User: The target is pyridoxamine 5'-phosphate oxidase from Clavibacter: MTREGSTEYLTPEQCLALLRQRSVGRMAFVADGRIELFPVDYAVVAGAIRIHNSGGTKQAAFDRGQDVVFEVDEPGPIETWSVVVRGVARLVPDGAPAAPRLAPASTDLGRSHRVEIARVVMTGRLFGAPQHPVPVAPVHPVA

The starting binder is an antibody Fv: VH: QVQLVQSGAEVKKPGASVKVSCKAFGYTFTDADIHWVRQAPGQGLEWVGWIFPEDGETNYAQKFQGRVTMTRDTSISTAYMELSRLRSDDTAVYYCARVDWFHPENEIWGQGTMVTVSS VL: DIQMTQSPSSVSASVGDRVTIACRASESILPLLNWYQQRPGKAPQLLIDAADNLASGVPSRFSGSGSGTDFTLTINSLQPEDFATYYCQQFFSSSRTFGGGTKLEIK

Backbone model:
């Protein structure tokens, strides 16, 4: 089956608008020579992506800034979008305004800690479903 | 306080050009797009284009390609929209608006500038 | 350009009523649709960002929904200050377009 050949790239404005539609994503980074990947709660705030750290990640990984990749997608019946964010994650200072959509500080450590991704570079992609089904030629056994 | 202040009303003849200014106050002018939107008397809104003041990048509605030029002067925090080869159906109120992708809650609009094109 | 069709073009309603305004796009725009409110003699104001996110300071009686081509703005318990014209706007394409507007008259 041949798909129509359009993978569309999303603008930064479109990426941020789509990110505001969801609250869960995946954050990856290198720690101790290993790639780590965690589901995280997030919100878009004042020029950054605020993340509610709940996965037992050591706070020290973020004290001096940590390169991260963060991803959100939404599969749908007509089209799927995906946004990949690259940036530097740092601990948010105590007293920073709470993010409107995030739960209060993490309960996994008994303490409040939150992470923000700054200096973001975003890559957004849109994958569409076929508009017109193409008749499938008969498939023969592997020759 | 954040606001956009536009230049005063203009009366022009067909074939002339008009340049409307939009001066920003109370925020860092280079941090957000400036959009231009017009509204003919008794009609709906029509998007004209945007400019990003930091680098001067622009994007125009296809209807206005070749007749509109958007510029800015970052030293005085002012955006401009120039529309050339005016015709009577360009008569409208022209608004500027600050649109910030990171802070959509901070969108603000200027008061509007009436441009009348008549012979 | 992507055509945005609003309906109805006008509506009259009483204070306390629930009002629904529709906006249809000529092609899929994801949820990349804004709603604007324009009171008589005033500049427009952003009401809803990206289909369903209320702008700061917007009362909770306003809500939006939709994705793809069909979008709605709902006002629950209509108030006198909601007398205005409402516009949808898509920002999926590089050339933004507005709907034709819906004038809401109280009473």
């Amino acid at each position: 089956m041949t798909r129509e050949g359009s993978t569309e790239y999303l603008t930064p404005e479109q990426c941020l608008a789509l990110l505001r539609q969801r609250s869960v994503g995946r954050m990856a980074f290198v720690a101790d020579g290993r790639i780590e990947l965690f589901p995280v709660d997030y919100a878009v705030v004042a020029g950054a992506i605020r993340i509610h750290n709940s996965g037992g990640t050591k706070q020290a990984a973020f004290d001096r800034g940590q390169d991260v990749v963060f991803e959100v997608d939404e599969p749908g019946p007509i089209e799927t979008w995906s946004v990949v964010v690259r940036g530097v994650a740092r601990l948010v200072p105590d007293g920073a305004p709470a993010a409107p959509r995030l739960a209060p500080a993490s309960t996994d450590l008994g303490r409040s800690h939150r992470v923000e991704i700054a200096r973001v570079v975003m890559t957004g992609r849109l994958f569409g479903a076929p508009q017109h089904p193409v008749p499938v030629a008969p498939v023969h056994p592997v020759a | 306080q954040v606001q956009l202040v536009q230049s005063g009303a203009e009366v022009k003849k067909p074939g002339a050009s008009v340049k409307v200014s939009c001066k920003a106050f109370g925020y860092t002018f280079t941090d957000a797009d400036i959009h231009w939107v017009r509204q003919a008397p008794g009609q709906g809104l029509e998007w004209v284009g945007w400019i990003f003041p930091e680098d001067g990048e622009t994007n125009y509605a296809q209807k206005f390609q070749g007749r509109v030029t958007m510029t800015r002067d970052t030293s005085i925090s002012t955006a401009y929209m120039e529309l050339s080869r005016l015709r009577s159906d360009d008569t409208a109120v022209y608004y500027c608006a600050r649109v910030d992708w990171f802070h959509p809650e901070n969108e603000i609009w200027g008061q509007g500038t009436m441009v009348t094109v008549s012979s | 350009d992507i055509q945005m069709t609003q309906s109805p073009s006008s509506v009259s309603a009483s204070v306390g009523d629930r009002v629904t305004i529709a906006c249809r796009a000529s092609e899929s725009i994801l949820p990349l649709l804004n709603w604007y409110q324009q009171r008589p003699g005033k500049a427009p104001q952003l009401l809803i960002d990206a289909a369903d996110n209320l702008a700061s300071g917007v009362p909770s009686r306003f809500s939006g929904s939709g994705s793809g081509t069909d979008f709605t703005l709902t006002i629950n318990s209509l108030q006198p200050e909601d007398f205005a014209t409402y516009y949808c706007q898509q920002f999926f394409s590089s050339s933004r377009t507005f709907g034709g507007g819906t004038k809401l008259e109280i009473k």

Where does it sit on the target?

Model: Every structure and binding outcome here is a computed prediction, with no measurement behind it. Binder residues carry H: or L: for the heavy or light chain, target residues have no prefix, and numbering is sequential along each chain.

The site centres on a target helix spanning P12 to Q21. CDR-H3 covers P12, E13, L16 and R20, plus loop residues A46 and G47. CDR-L1 lies against Q14, L18 and Q21 and reaches E79 and L126, while CDR-L2 meets A17 and Q21. CDR-L3 hydrogen-bonds to Q14 through its backbone, and its L:R96 forms a salt bridge with E13.

User: The first round is L:N53Y, replacing a CDR-L2 asparagine that hydrogen-bonds to R101. Does it cost us any binding?

Model: No cost; predicted binding holds. The tyrosine rests against R20 and R101, but the pose shifts and H:W101 loses its backbone hydrogen bond to R20. The added contact may only offset the lost bonds. The starting design stays.

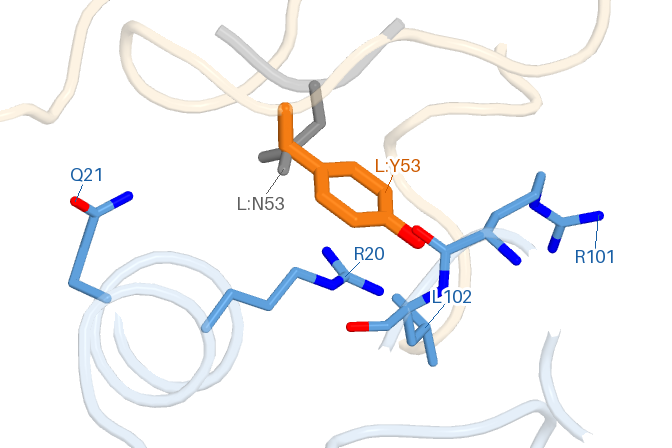
L:N53Y near R20, Q21, R101 and L102, with the old side chain gray, the new one orange and target residues blue. Throughout, dashed lines are the polar contacts of just the one model drawn; some don't hold up in repeat predictions, and the text doesn't count them.

User: In the same loop, L:D52 hydrogen-bonds to Q21. Is L:D52S a gain-of-affinity mutation?

Model: No, predicted affinity is about unchanged. Serine only grazes Q21, which suggests that the hydrogen bond contributes little. The aspartate stays.

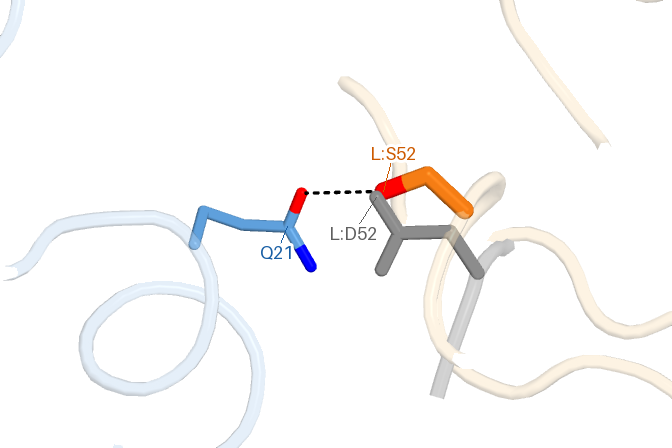
L:D52S beside Q21.

User: H:W101 in CDR-H3 lies against P12 and E13, and its backbone bonds to R20. Is H:W101L worse at binding than the best design so far?

Model: Yes, it is predicted to be far worse, and is dropped. The variant cannot be placed reliably, so contacts offer no explanation.

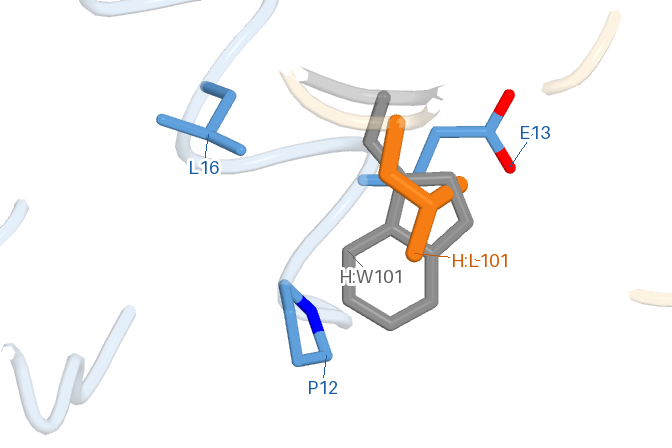
H:W101L laid onto the earlier design's pose, with P12, E13 and L16.

User: Describe the change in predicted affinity from H:W101F, which puts a smaller aromatic where tryptophan meets P12 and E13.

Model: Predicted affinity falls, so tryptophan stays. The pose is again uncertain, but an aromatic ring alone appears insufficient here.

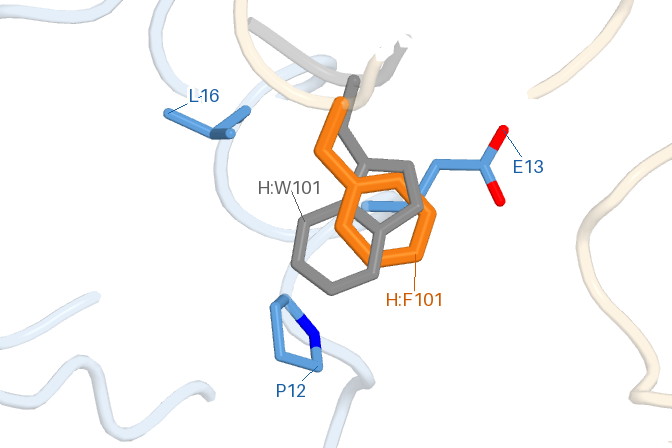
H:W101F with P12, E13 and L16.

User: Back at the asparagine that bonds to R101, does L:N53W cost us anything?

Model: No, modelled binding holds. Tryptophan leans on R20 and R101, while the hydrogen bonds from H:W101 to R20 and L:D52 to Q21 disappear. As with tyrosine, this looks like an even trade, and it is not kept.

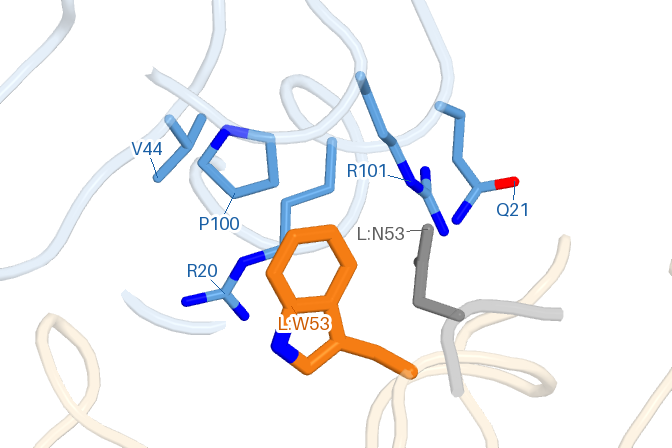
L:N53W among R20, Q21, V44, P100 and R101.

User: L:F92 in CDR-L3 contacts L126 and bonds to Q14 through its backbone. Does L:F92Q gain affinity?

Model: No, it reduces predicted affinity and is set aside. Losing hydrophobic contact with L126 could contribute, but there is no dependable pose to support that.

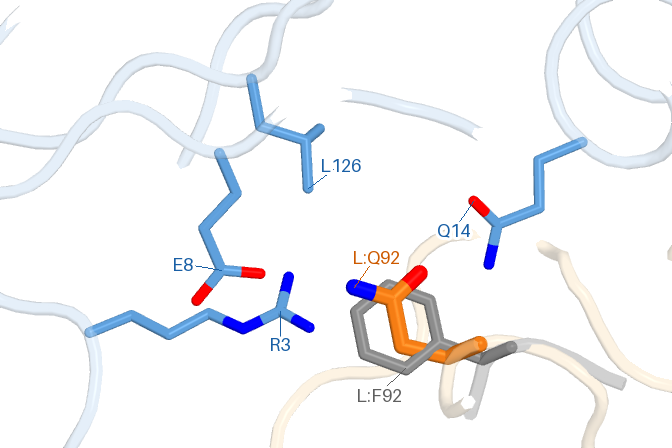
L:F92Q with R3, E8, Q14 and L126.

User: H:W101Q replaces the tryptophan on P12 and E13 with a polar side chain. Is this variant worse than the best design so far?

Model: No, it is predicted to bind better, and H:W101Q is carried forward. Glutamine still touches P12 and E13, and its backbone now hydrogen-bonds to the backbone of E13 in place of the bond to R20. Neighbouring H:F102 leaves G47 for P12 and M122, while H:P104 loses R20 and L:D52 loses its bond to Q21.

The loop seems to settle differently, giving H:F102 a more hydrophobic seat. Smaller size alone is an unlikely reason, since leucine and phenylalanine both fare worse than tryptophan. A flexible, polar side chain may suit the start of this helix.

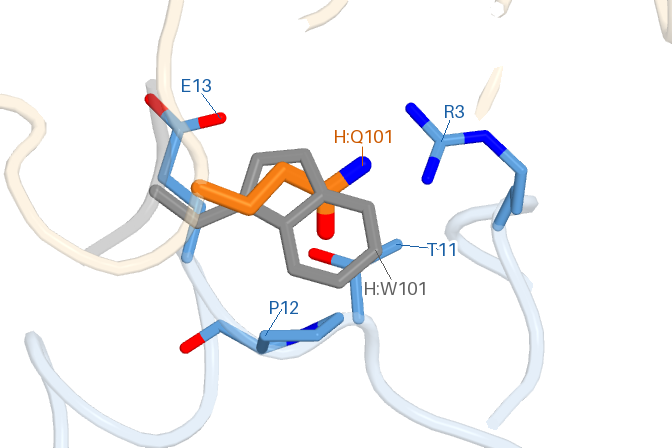
H:W101Q with R3, T11, P12 and E13, the old binder laid onto the new pose.

User: On that background, how does predicted affinity change with L:F92R, replacing the phenylalanine at L126 and Q14?

Model: It rises, and L:F92R joins the best design so far. Arginine gives up L126, keeps the backbone bond to Q14 and forms salt bridges with E8 and E79. Its reach and positive charge probably suit these acidic residues. Neutral glutamine cannot form such bridges, though that round has a different heavy chain, so the comparison is imperfect.

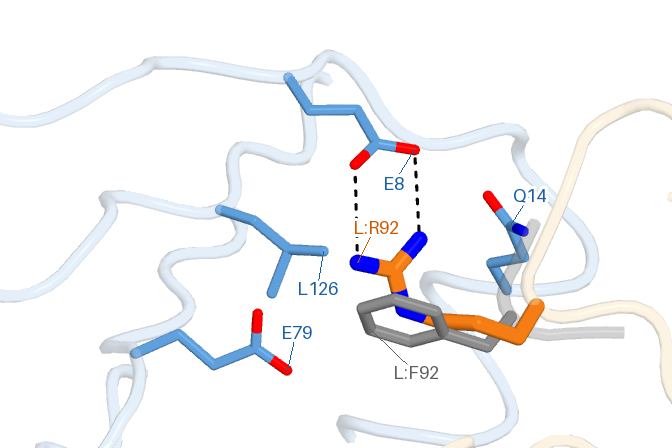
L:F92R with E8, Q14, E79 and L126.

User: H:E105 in CDR-H3 just brushes A46. Is there a binding cost to H:E105T?

Model: None is predicted; binding holds. Threonine makes no lasting contact with the target, so there seems little to lose or gain here in this pose. Glutamate stays.

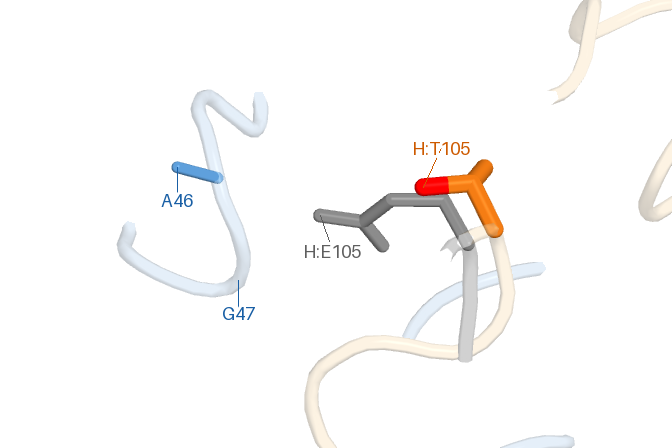
H:E105T near A46 and G47.

User: L:F91 in CDR-L3 sits against E13 and Q14, with a backbone bond to Q14. Is L:F91Y a gain-of-affinity mutation?

Model: No, computed affinity is essentially unchanged. Tyrosine makes the same contacts, and L:D49 no longer sits close to the like-charged E13. The ring probably does the work, with little added by the hydroxyl. Phenylalanine stays.

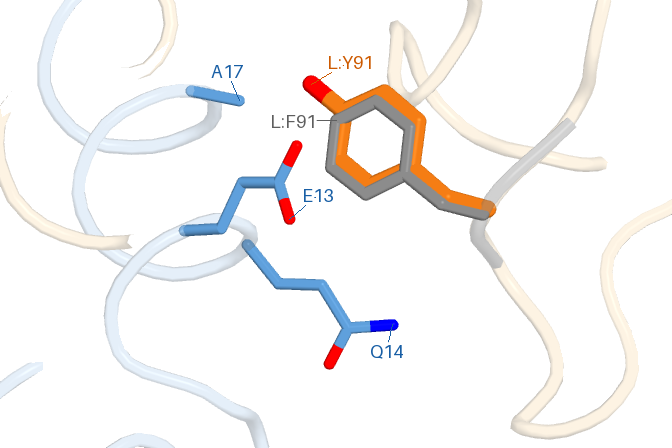
L:F91Y with E13, Q14 and A17.

User: L:L32 in CDR-L1 touches Q14 and L18. Does L:L32V bind worse than the best design so far?

Model: Yes, predicted binding is worse. Valine retains Q14 but loses L18, probably because it is too short to reach that hydrophobic side chain. A new contact between H:P104 and L16 does not compensate, and the mutation is dropped.

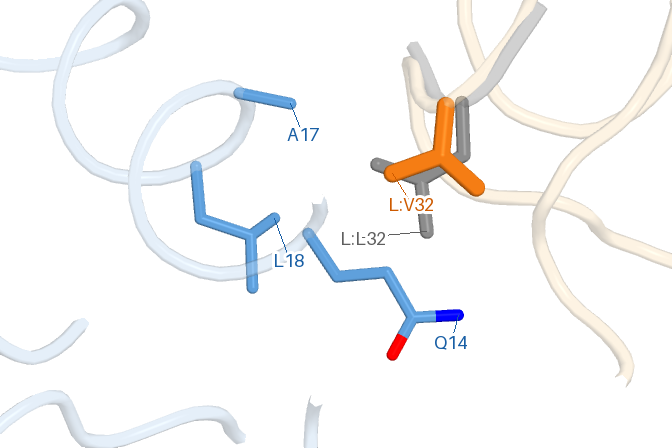
L:L32V with Q14, A17 and L18.

User: Next door, L:P31 rests on L18 and Q21. Describe the change in predicted affinity from L:P31F.

Model: Predicted affinity falls, so proline stays. Phenylalanine touches Q21 but not L18, again suggesting that covering L18 matters.

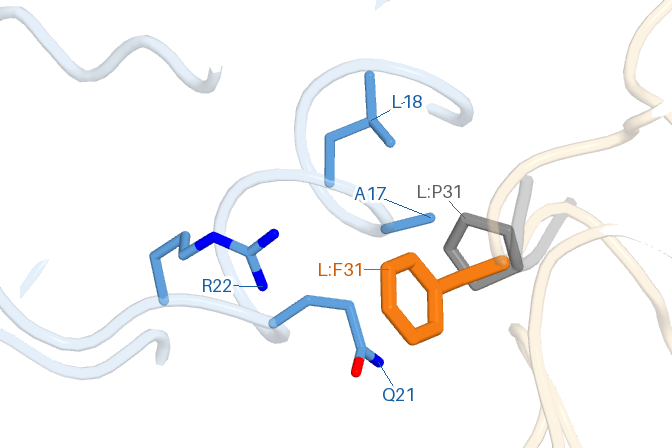
L:P31F with A17, L18, Q21 and R22.

User: Framework residue L:D49, salt-bridged to R20 in the starting design, now lies near the negative charge of E13. Does L:D49A cost us binding?

Model: No, binding is expected to hold. Alanine has no persistent target contact. Removing the charge brings no clear gain, so any repulsion is probably mild. Aspartate stays.

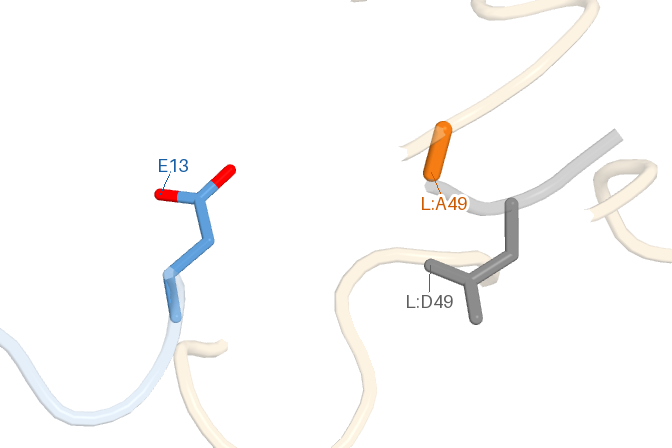
L:D49A near E13.

User: Returning to the proline on L18 and Q21, does L:P31W gain affinity?

Model: No, predicted affinity is about the same, and proline remains. Tryptophan touches both residues and adds a hydrogen bond to Q21. Retaining L18 may explain why it is tolerated where the smaller phenylalanine is not.

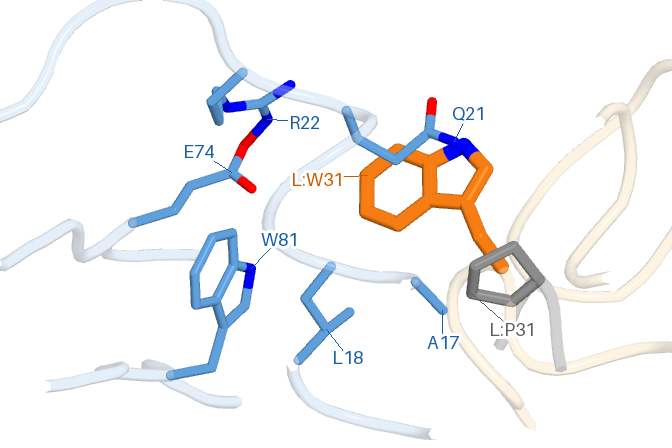
L:P31W among A17, L18, Q21, R22, E74 and W81.

User: L:F91H puts a smaller, more polar ring where phenylalanine meets E13 and Q14. Is it worse than the best design so far?

Model: Yes, modelled binding is worse, and it is not kept. Histidine preserves the E13 contact and the backbone bond to Q14, but no longer lies against Q14. That reduced coverage is the likely cost, even though L:D49 is no longer close to E13.

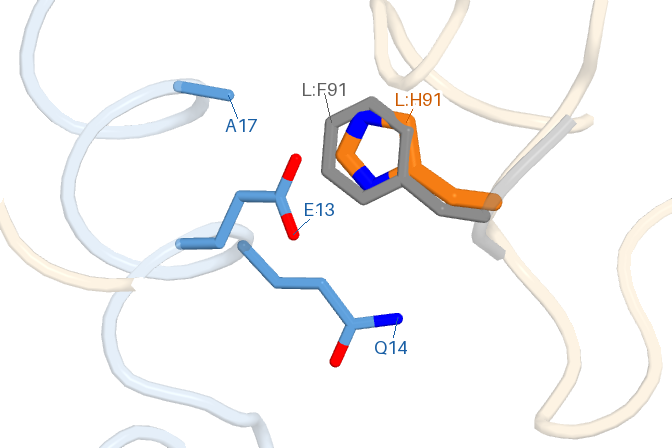
L:F91H with E13, Q14 and A17.

User: What happens to predicted affinity with L:F91N, which removes the ring from E13 and Q14 altogether?

Model: It falls sharply, so phenylalanine stays. Asparagine hydrogen-bonds to E13 and keeps the backbone bond to Q14, and L:D49 is again clear of E13, but the ring's packing is gone. Together with tyrosine and histidine, this suggests that a broad aromatic face matters more here than an extra polar bond.

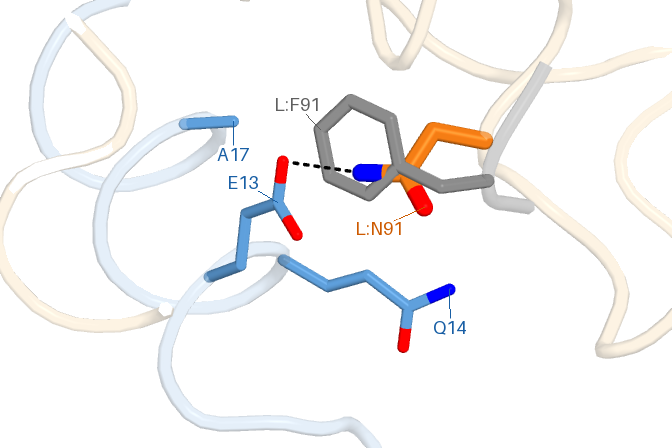
L:F91N with E13, Q14 and A17.

User: L:L32F replaces the leucine on Q14 and L18 with an aromatic. Does it cost us anything?

Model: No, it gains predicted binding and is carried forward. Phenylalanine spans Q14, A17 and L18, and L:P31 now reaches A17 too. The order of valine, leucine and phenylalanine suggests that wider coverage of this helix face helps, with the small A17 leaving room for a ring.

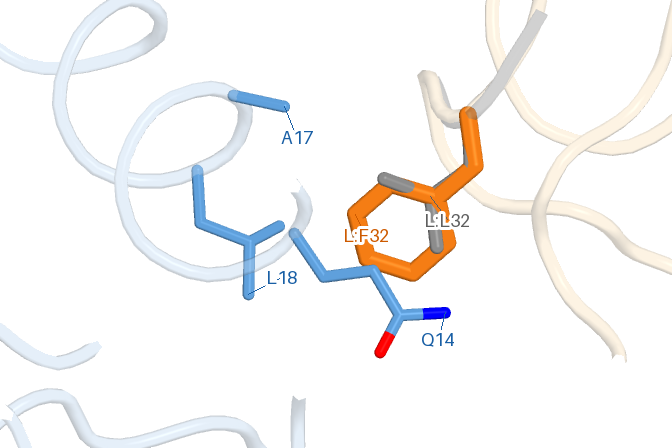
L:L32F with Q14, A17 and L18, the old binder laid onto the new pose.

User: Which design is best overall?

Model: H:W101Q/L:L32F/L:F92R is predicted to bind far better than the start, and its interface is modelled with confidence. Its sequence is: VH: QVQLVQSGAEVKKPGASVKVSCKAFGYTFTDADIHWVRQAPGQGLEWVGWIFPEDGETNYAQKFQGRVTMTRDTSISTAYMELSRLRSDDTAVYYCARVDQFHPENEIWGQGTMVTVSS VL: DIQMTQSPSSVSASVGDRVTIACRASESILPFLNWYQQRPGKAPQLLIDAADNLASGVPSRFSGSGSGTDFTLTINSLQPEDFATYYCQQFRSSSRTFGGGTKLEIK

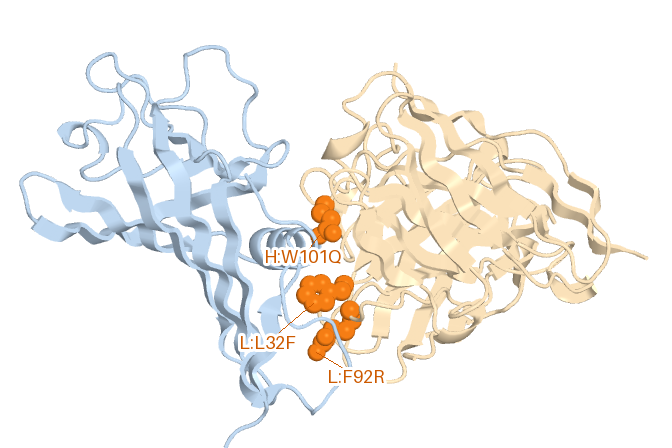
The whole final complex, with the target pale blue, the binder pale orange and the side chains of H:W101Q/L:L32F/L:F92R as orange spheres.

User: What does this target want from a binder?

Model: The predictions favor close coverage of the helix, especially Q14, A17 and L18. That means phenylalanine at L:32, phenylalanine or tyrosine at L:91, and a residue at L:31 that keeps hold of L18, as proline and tryptophan do. At the start of the helix they favor glutamine at H:101, with H:F102 against P12 and M122.

Around this core, they favor positive charge facing the target's glutamates. In the final model L:R92 pairs with E8, though its bridge to E79 is absent, and L:R96, never varied here, pairs with E13. The backbones of L:F91 and L:R92 both hydrogen-bond to Q14.

The mutations tried at L:49, L:52, L:53 and H:105 make little predicted difference, although H:E105 pairs with R20 in the final model. The predictions disfavor valine at L:32, phenylalanine at L:31, smaller polar residues at L:91, glutamine at L:92, and leucine or phenylalanine at H:101. Above all, they argue against giving up close contact with Q14 and L18.